The target was a bacterial GIY-YIG domain-containing protein, possibly just one domain of it: MPDKNWSSYLLKCSDGSLYCGVTKNMENRLIKHNEGTASKDTRSRLPVKLAAIKGDFTKREAFHLEYQIKNTPTHKKIATLNDWKPEN

The starting binder was a nanobody (VHH): QVQLVESGGGLVQVGGSLRLSCVVSGSGFNLYYMGWYRQAPGKRREMVADIPGVDYTKYAGSVKGRFTISRDNAKKTSYLQMNNVKPEDTGVYYCRLLYDKPYWGQGTQVTVSS

Predicted structure:
Amino acid sequence: MPDKNWSSYLLKCSDGSLYCGVTKNMENRLIKHNEGTASKDTRSRLPVKLAAIKGDFTKREAFHLEYQIKNTPTHKKIATLNDWKPEN
Amino acid sequence: QVQLVESGGGLVQVGGSLRLSCVVSGSGFNLYYMGWYRQAPGKRREMVADIPGVDYTKYAGSVKGRFTISRDNAKKTSYLQMNNVKPEDTGVYYCRLLYDKPYWGQGTQVTVSS
Repeated sequence: MPDKNWSSYLLKCSDGSLYCGVTKNMENRLIKHNEGTASKDTRSRLPVKLAAIKGDFTKREAFHLEYQIKNTPTHKKIATLNDWKPEN
Repeated sequence: QVQLVESGGGLVQVGGSLRLSCVVSGSGFNLYYMGWYRQAPGKRREMVADIPGVDYTKYAGSVKGRFTISRDNAKKTSYLQMNNVKPEDTGVYYCRLLYDKPYWGQGTQVTVSS
């Protein structure tokens, strides 16, 4: 069975925007973002803060949710993440 | 400034129950990725339970079915309900908050007596 150690997450950036990503370790990823070594997008808008996360996903599930969130209007992104359920 | 204060630790008999609380003070978002870790003497600090999302909790295998993590966002408080405790549950229990970085409380001692 595929590993279910992936998470999809949203960060609130300093300019109020939301950044969406995926990770196997949210703590390490958040530290890297705030160190400025994770993404060019967040590096210009530090500090970032965890706004939402959902995990215990396969890699495929996490990237699917990330894709859907990126195609969702900003004001609906957090609800979309929180309500999302993987298909069996 | 973010501060975490644990309470509720103490002496509990094997098979008994204990409820730990962690109050977060300071500014923060609505989401509090909170967790409980513990450290027995001479051992590394280990994850006990995490509550990273609204309907999403994680547990160490050794506590699954016995411990329950919850939170009250209005009170900025996380709870760890410890049921059917065992001698191996003895240790210092730490609350953790992940927000912009990890924050830790000072810890509360839990001692399980046989």

The site took in a helical face of the target (M26, E27, L30, I31 and N34), a strand from K49 to I53, and a loop bearing G55 and D56. The nanobody's CDR3 lay against the helix and the start of the strand, Y33 in CDR1 met hydrophobic residues from both, and Y56 in CDR2 reached the loop. Numbering is sequential along each chain and follows no antibody scheme. All structures and binding changes were computed by a structure prediction model, not measured.

The Y99L variant's predicted grip on the target was no tighter or looser than before. In CDR3, either residue rested on target K49 and made a backbone-to-backbone hydrogen bond with target L50, which suggested that the aromatic ring was dispensable. The starting design remained the current lead.

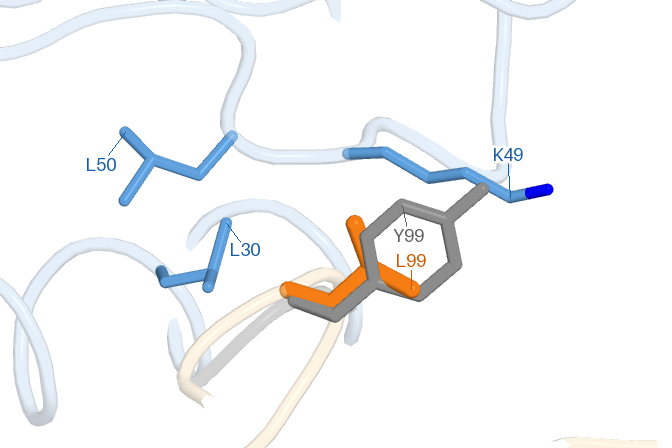
Y99L beside target L30, K49 and L50, with the old side chain gray, the new one orange and target residues blue. Throughout, dashed lines are the polar contacts of just the one model drawn; the description keeps to bonds found in a majority of the models.

Following Y32I and Y99Q, predicted binding was enhanced, and both mutations were kept. In CDR1, Y32 had made no steady contact, whereas isoleucine settled against target L50 and A51. Binder N30 also gained a hydrogen bond to the target's L50 backbone. Q99 merely preserved the tyrosine's contacts, so the new hydrophobic packing was a plausible explanation, though neither mutation was tested alone.

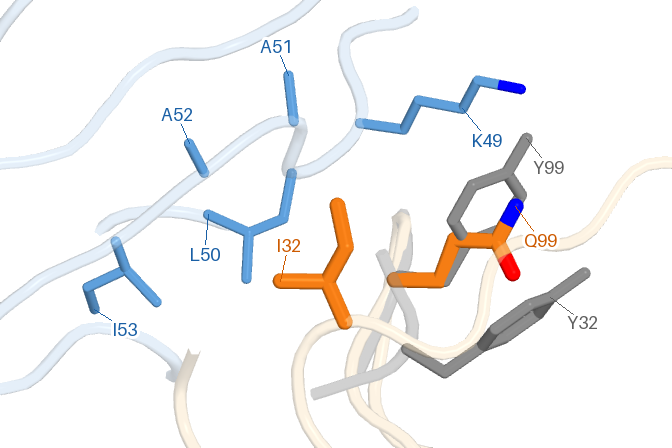
Y32I and Y99Q along the target strand from K49 to I53.

With Y33I, affinity was expected to decrease sharply. Isoleucine touched target L50 and I53 just as tyrosine had, while binder Y56 moved a hydrogen bond from the backbone of target D56 to that of G55. These small differences did not explain so large a loss.

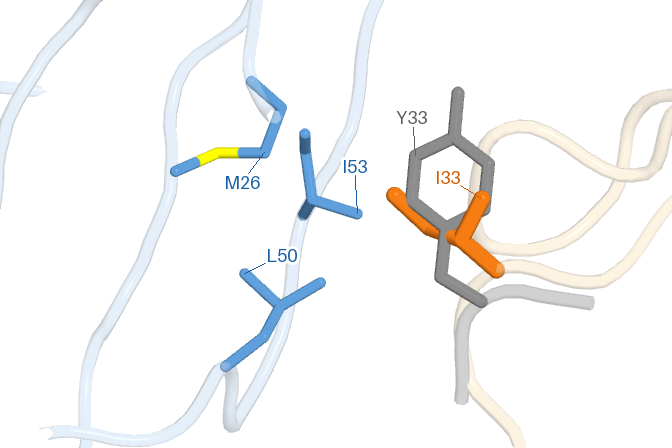
Y33I with target M26, L50 and I53.

As for Y33S with K58H, the nanobody ended up binding far worse in the model. The small serine only grazed target L50 and no longer reached I53. In CDR2, K58 had formed a salt bridge with target D56, which the shorter, mostly neutral histidine hardly contacted. The pose shifted too, and either loss could have contributed.

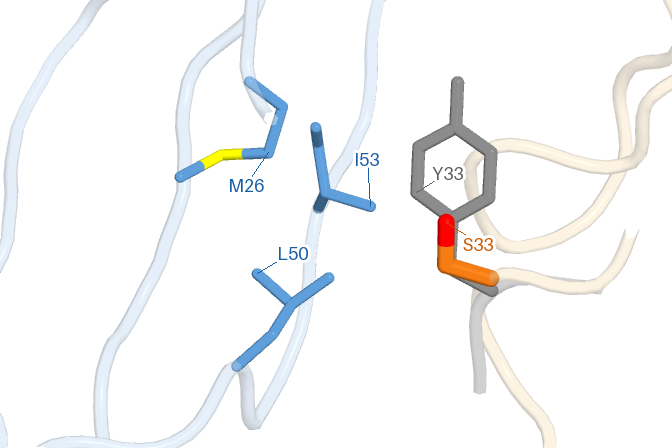
Y33S near target M26, L50 and I53.

The variant carrying I32L and P52K had a tighter predicted grip and became the current lead. Leucine kept the packing against target L50 and A51. In CDR2, P52 had only brushed target I53, but lysine lay along I53 and G55, hydrogen-bonded to S7 and formed a salt bridge with D56. Lysine's hydrocarbon stem and charged tip suit a hydrophobic patch beside an acid, which may have outweighed a few contacts lost elsewhere, although the leucine's share was unknown.

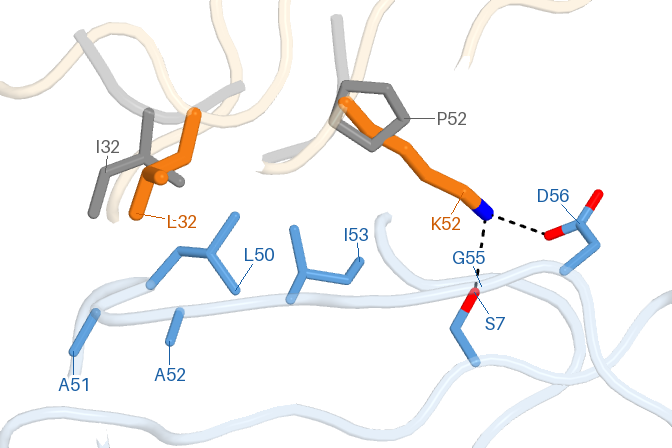
I32L and P52K with target S7, L50, A51, I53 and D56.

Following G53P, computed binding was greatly reduced. Neither residue made more than glancing contact from this CDR2 position, yet CDR1 loosened: binder G28 and N30 lost hydrogen bonds to the target strand, and binder L32 left target L50. Proline restricts the backbone far more than glycine, so it may have changed how the loops sat together.

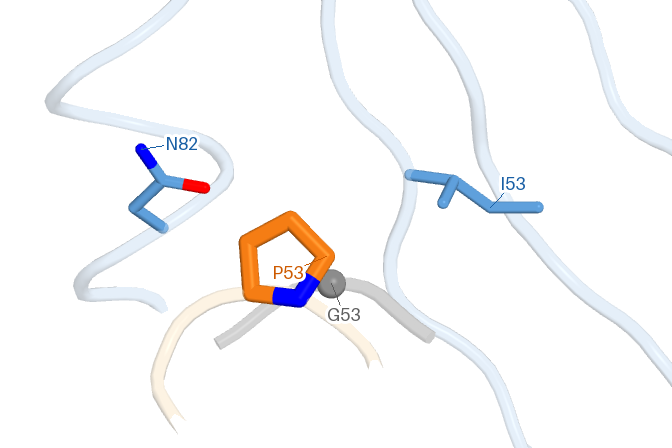
G53P beside target I53 and N82.

With L32Y and D100S, affinity was predicted to decrease. Tyrosine gave up target L50, lying instead on A51 and A52 and hydrogen-bonding to N82. In CDR3, serine retained the aspartate's backbone hydrogen bond to target N34 and its contact with K49. Perhaps a polar bond was a poor trade for hydrophobic packing, but removing the negative charge could also have mattered.

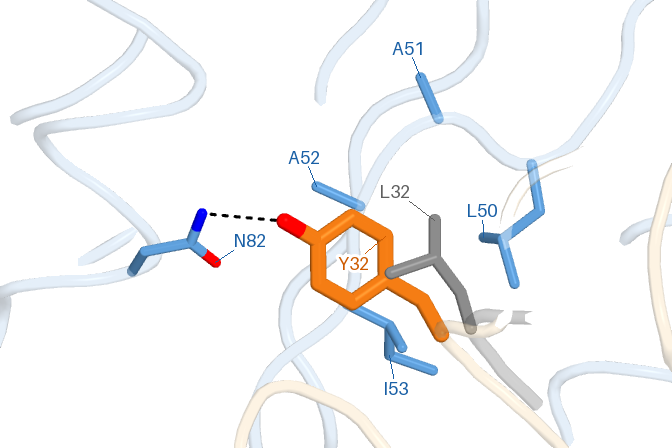
L32Y with target L50, A51, A52 and N82.

As for Q99I, the modelled nanobody bound better, and the mutation was carried forward. Isoleucine kept the backbone pairing with target L50 and restored a contact with K49 that glutamine had by then lost, although binder N30 and Y33 let go of target L50. Beta-branched residues favor an extended backbone, so isoleucine may have supported the pairing with the strand.

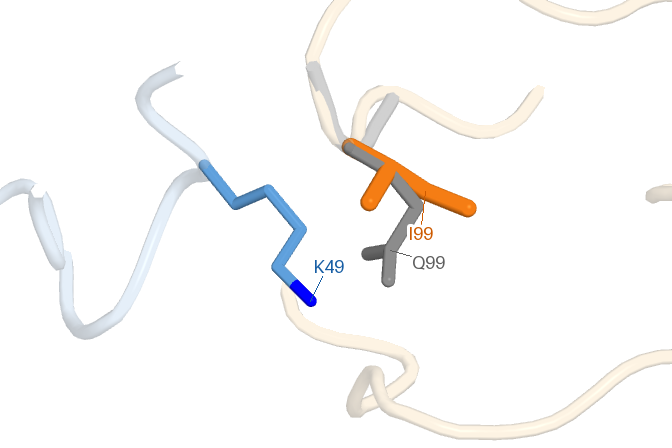
Q99I next to target K49.

The variant combining Y56L and D100Y gripped more tightly in the prediction and became the current lead. Leucine stayed against target G55 and D56, without the tyrosine's hydrogen bond. Y100 kept the backbone bond to target N34 and spread over P47, V48 and K49, while binder I99 lost its contact with that lysine. The ring's broad surface offered a likely reason for the gain, though the two mutations were not separated.

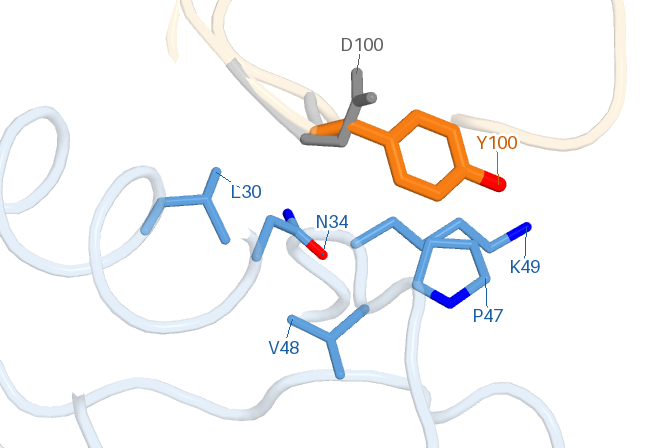
D100Y with target N34, P47, V48 and K49.

Following I99G, predicted binding was severely reduced, and the model could not place the nanobody reliably. By this stage isoleucine's only steady contact had been its backbone bond with target L50, which glycine could in principle also make. The side chain may therefore have helped to hold CDR3 in shape.

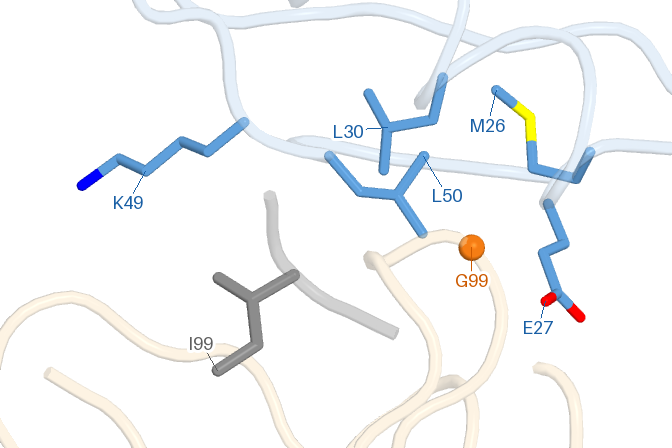
I99G, laid onto the earlier design's pose, with target L30, K49 and L50.

With K52F and P102T, affinity was expected to fall steeply. Phenylalanine still touched target I53 but could supply neither the hydrogen bond to S7 nor the salt bridge with D56. In CDR3, threonine gained a hydrogen bond to target E27 but lost the proline's contact with I31. The missing lysine charge was a reasonable suspect, as was the loss of proline's rigidity.

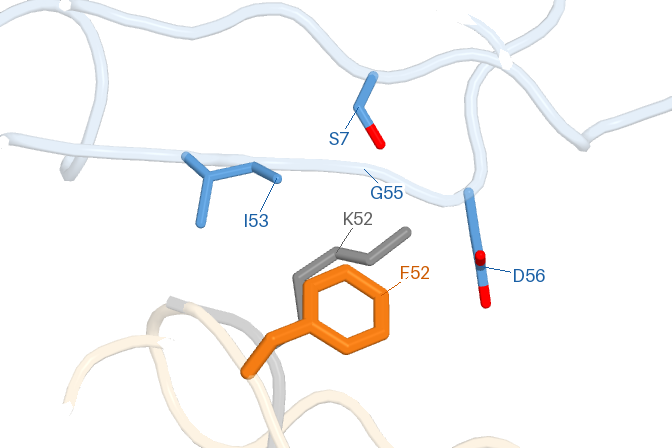
K52F with target S7, I53, G55 and D56.

As for Y33M with I99E, the nanobody ended up a worse predicted binder. Methionine contacted target M26, E27, L30 and L50 but abandoned I53. Glutamate formed a salt bridge with target K49 while losing the backbone pairing with L50, and binder K52 lost its bonds to target S7 and D56. The new contacts apparently did not make up for those displaced.

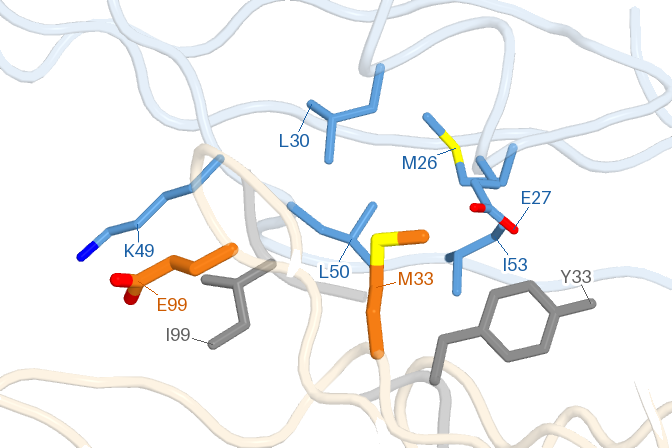
Y33M and I99E with target M26, E27, L30, K49, L50 and I53.

The V54G variant's computed grip was looser than the current lead's. Valine in CDR2 had leaned on target N82, whereas glycine found no lasting partner. Binder G53 gained a backbone bond with target I53, and binder L56 slid from target G55 and D56 to K54. Valine thus seemed to help position the loop as well as provide a contact.

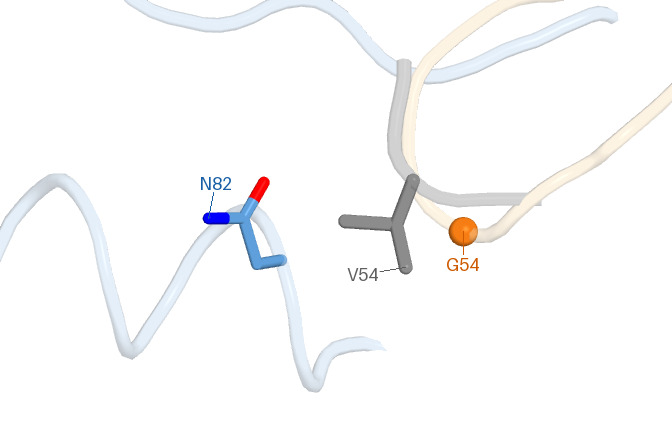
V54G beside target N82.

Following K52N and K58N, modelled binding was greatly reduced, and no dependable pose emerged. Both lysines had formed salt bridges with target D56, which the shorter, uncharged asparagine cannot do. This supported a need for positive charge there, without showing which lysine mattered more.

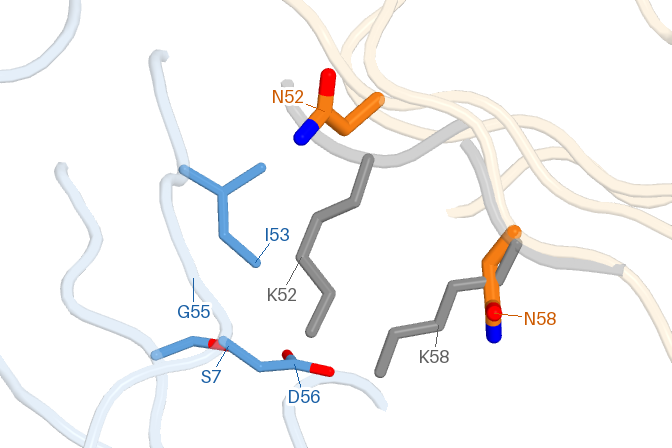
K52N and K58N, laid onto the earlier design's pose, with target S7, I53, G55 and D56.

With L56Y and Y100S, affinity was predicted to drop. The restored Y56 regained its hydrogen bond to target D56. Serine kept only the backbone bond to target N34, giving up the ring's contacts with P47, V48 and K49. That fitted a benefit from aromatic packing at binder position 100, although a preference for leucine at 56 remained possible.

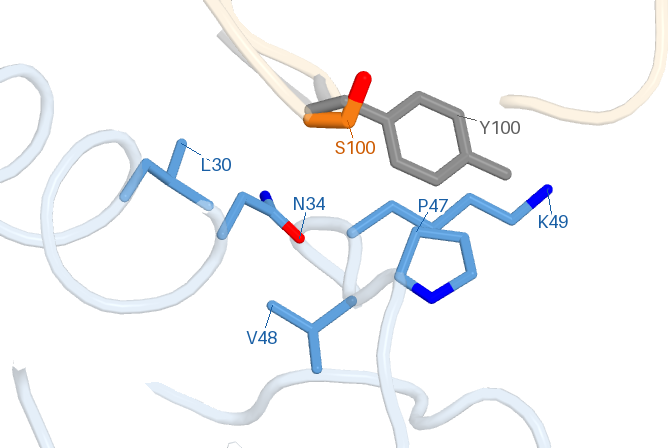
Y100S with target N34, P47, V48 and K49.

As for Y33R with L98T, the nanobody was predicted to bind far worse, and its placement became uncertain. Y33 had covered target M26 and I53, while L98 in CDR3 had rested on target M26, E27 and L30. Putting a charge and a small polar side chain against this largely hydrophobic patch probably disrupted it.

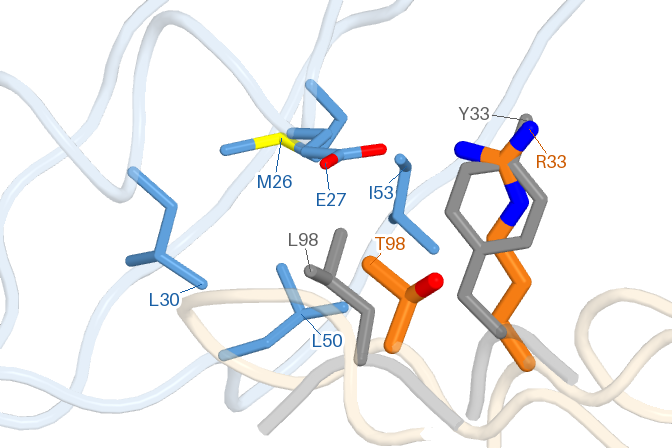
Y33R and L98T, laid onto the earlier design's pose, with target M26, E27, L30 and I53.

The best design overall carried Y32L, P52K, Y56L, Y99I and D100Y. It had a confidently modelled interface and was predicted to bind far better than the start: QVQLVESGGGLVQVGGSLRLSCVVSGSGFNLLYMGWYRQAPGKRREMVADIKGVDLTKYAGSVKGRFTISRDNAKKTSYLQMNNVKPEDTGVYYCRLLIYKPYWGQGTQVTVSS

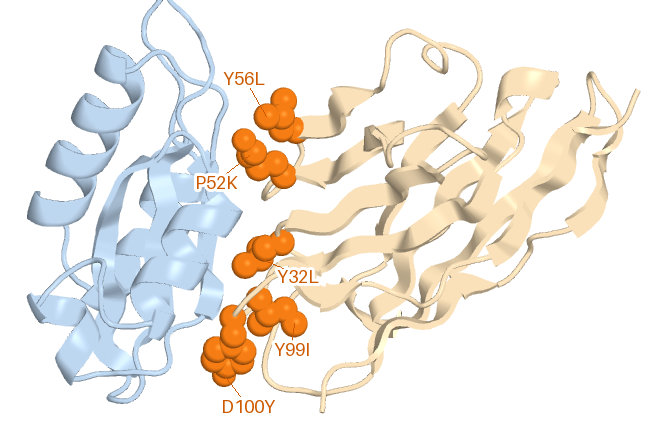
The final complex, with the target pale blue, the binder pale orange and side chains that differ from the start as orange spheres.

The predictions favored a binder that covered the target's hydrophobic surface: an aliphatic residue such as leucine at 32 against target L50 and A51, tyrosine at 33 against target M26 and I53, and leucine at 98 on the helix. In CDR3, they preferred isoleucine at 99, pairing its backbone with target L50, and a broad aromatic residue at 100 over target P47 to K49. Binder P102 rested on the helix, as did R96, whose salt bridge with target E27 was never tested by mutation. In CDR2, they favored lysines at 52 and 58 around target D56, with valine at 54 and leucine at 56 supplying packing.

Several of these preferences came only from paired mutations and were less certain for it. The clearest things to avoid were isoleucine at 33, proline at 53, and glycine at 54 or 99. More broadly, every variant that replaced binder Y33 or removed a lysine facing target D56 lost predicted affinity, even when it gained a hydrogen bond or salt bridge elsewhere.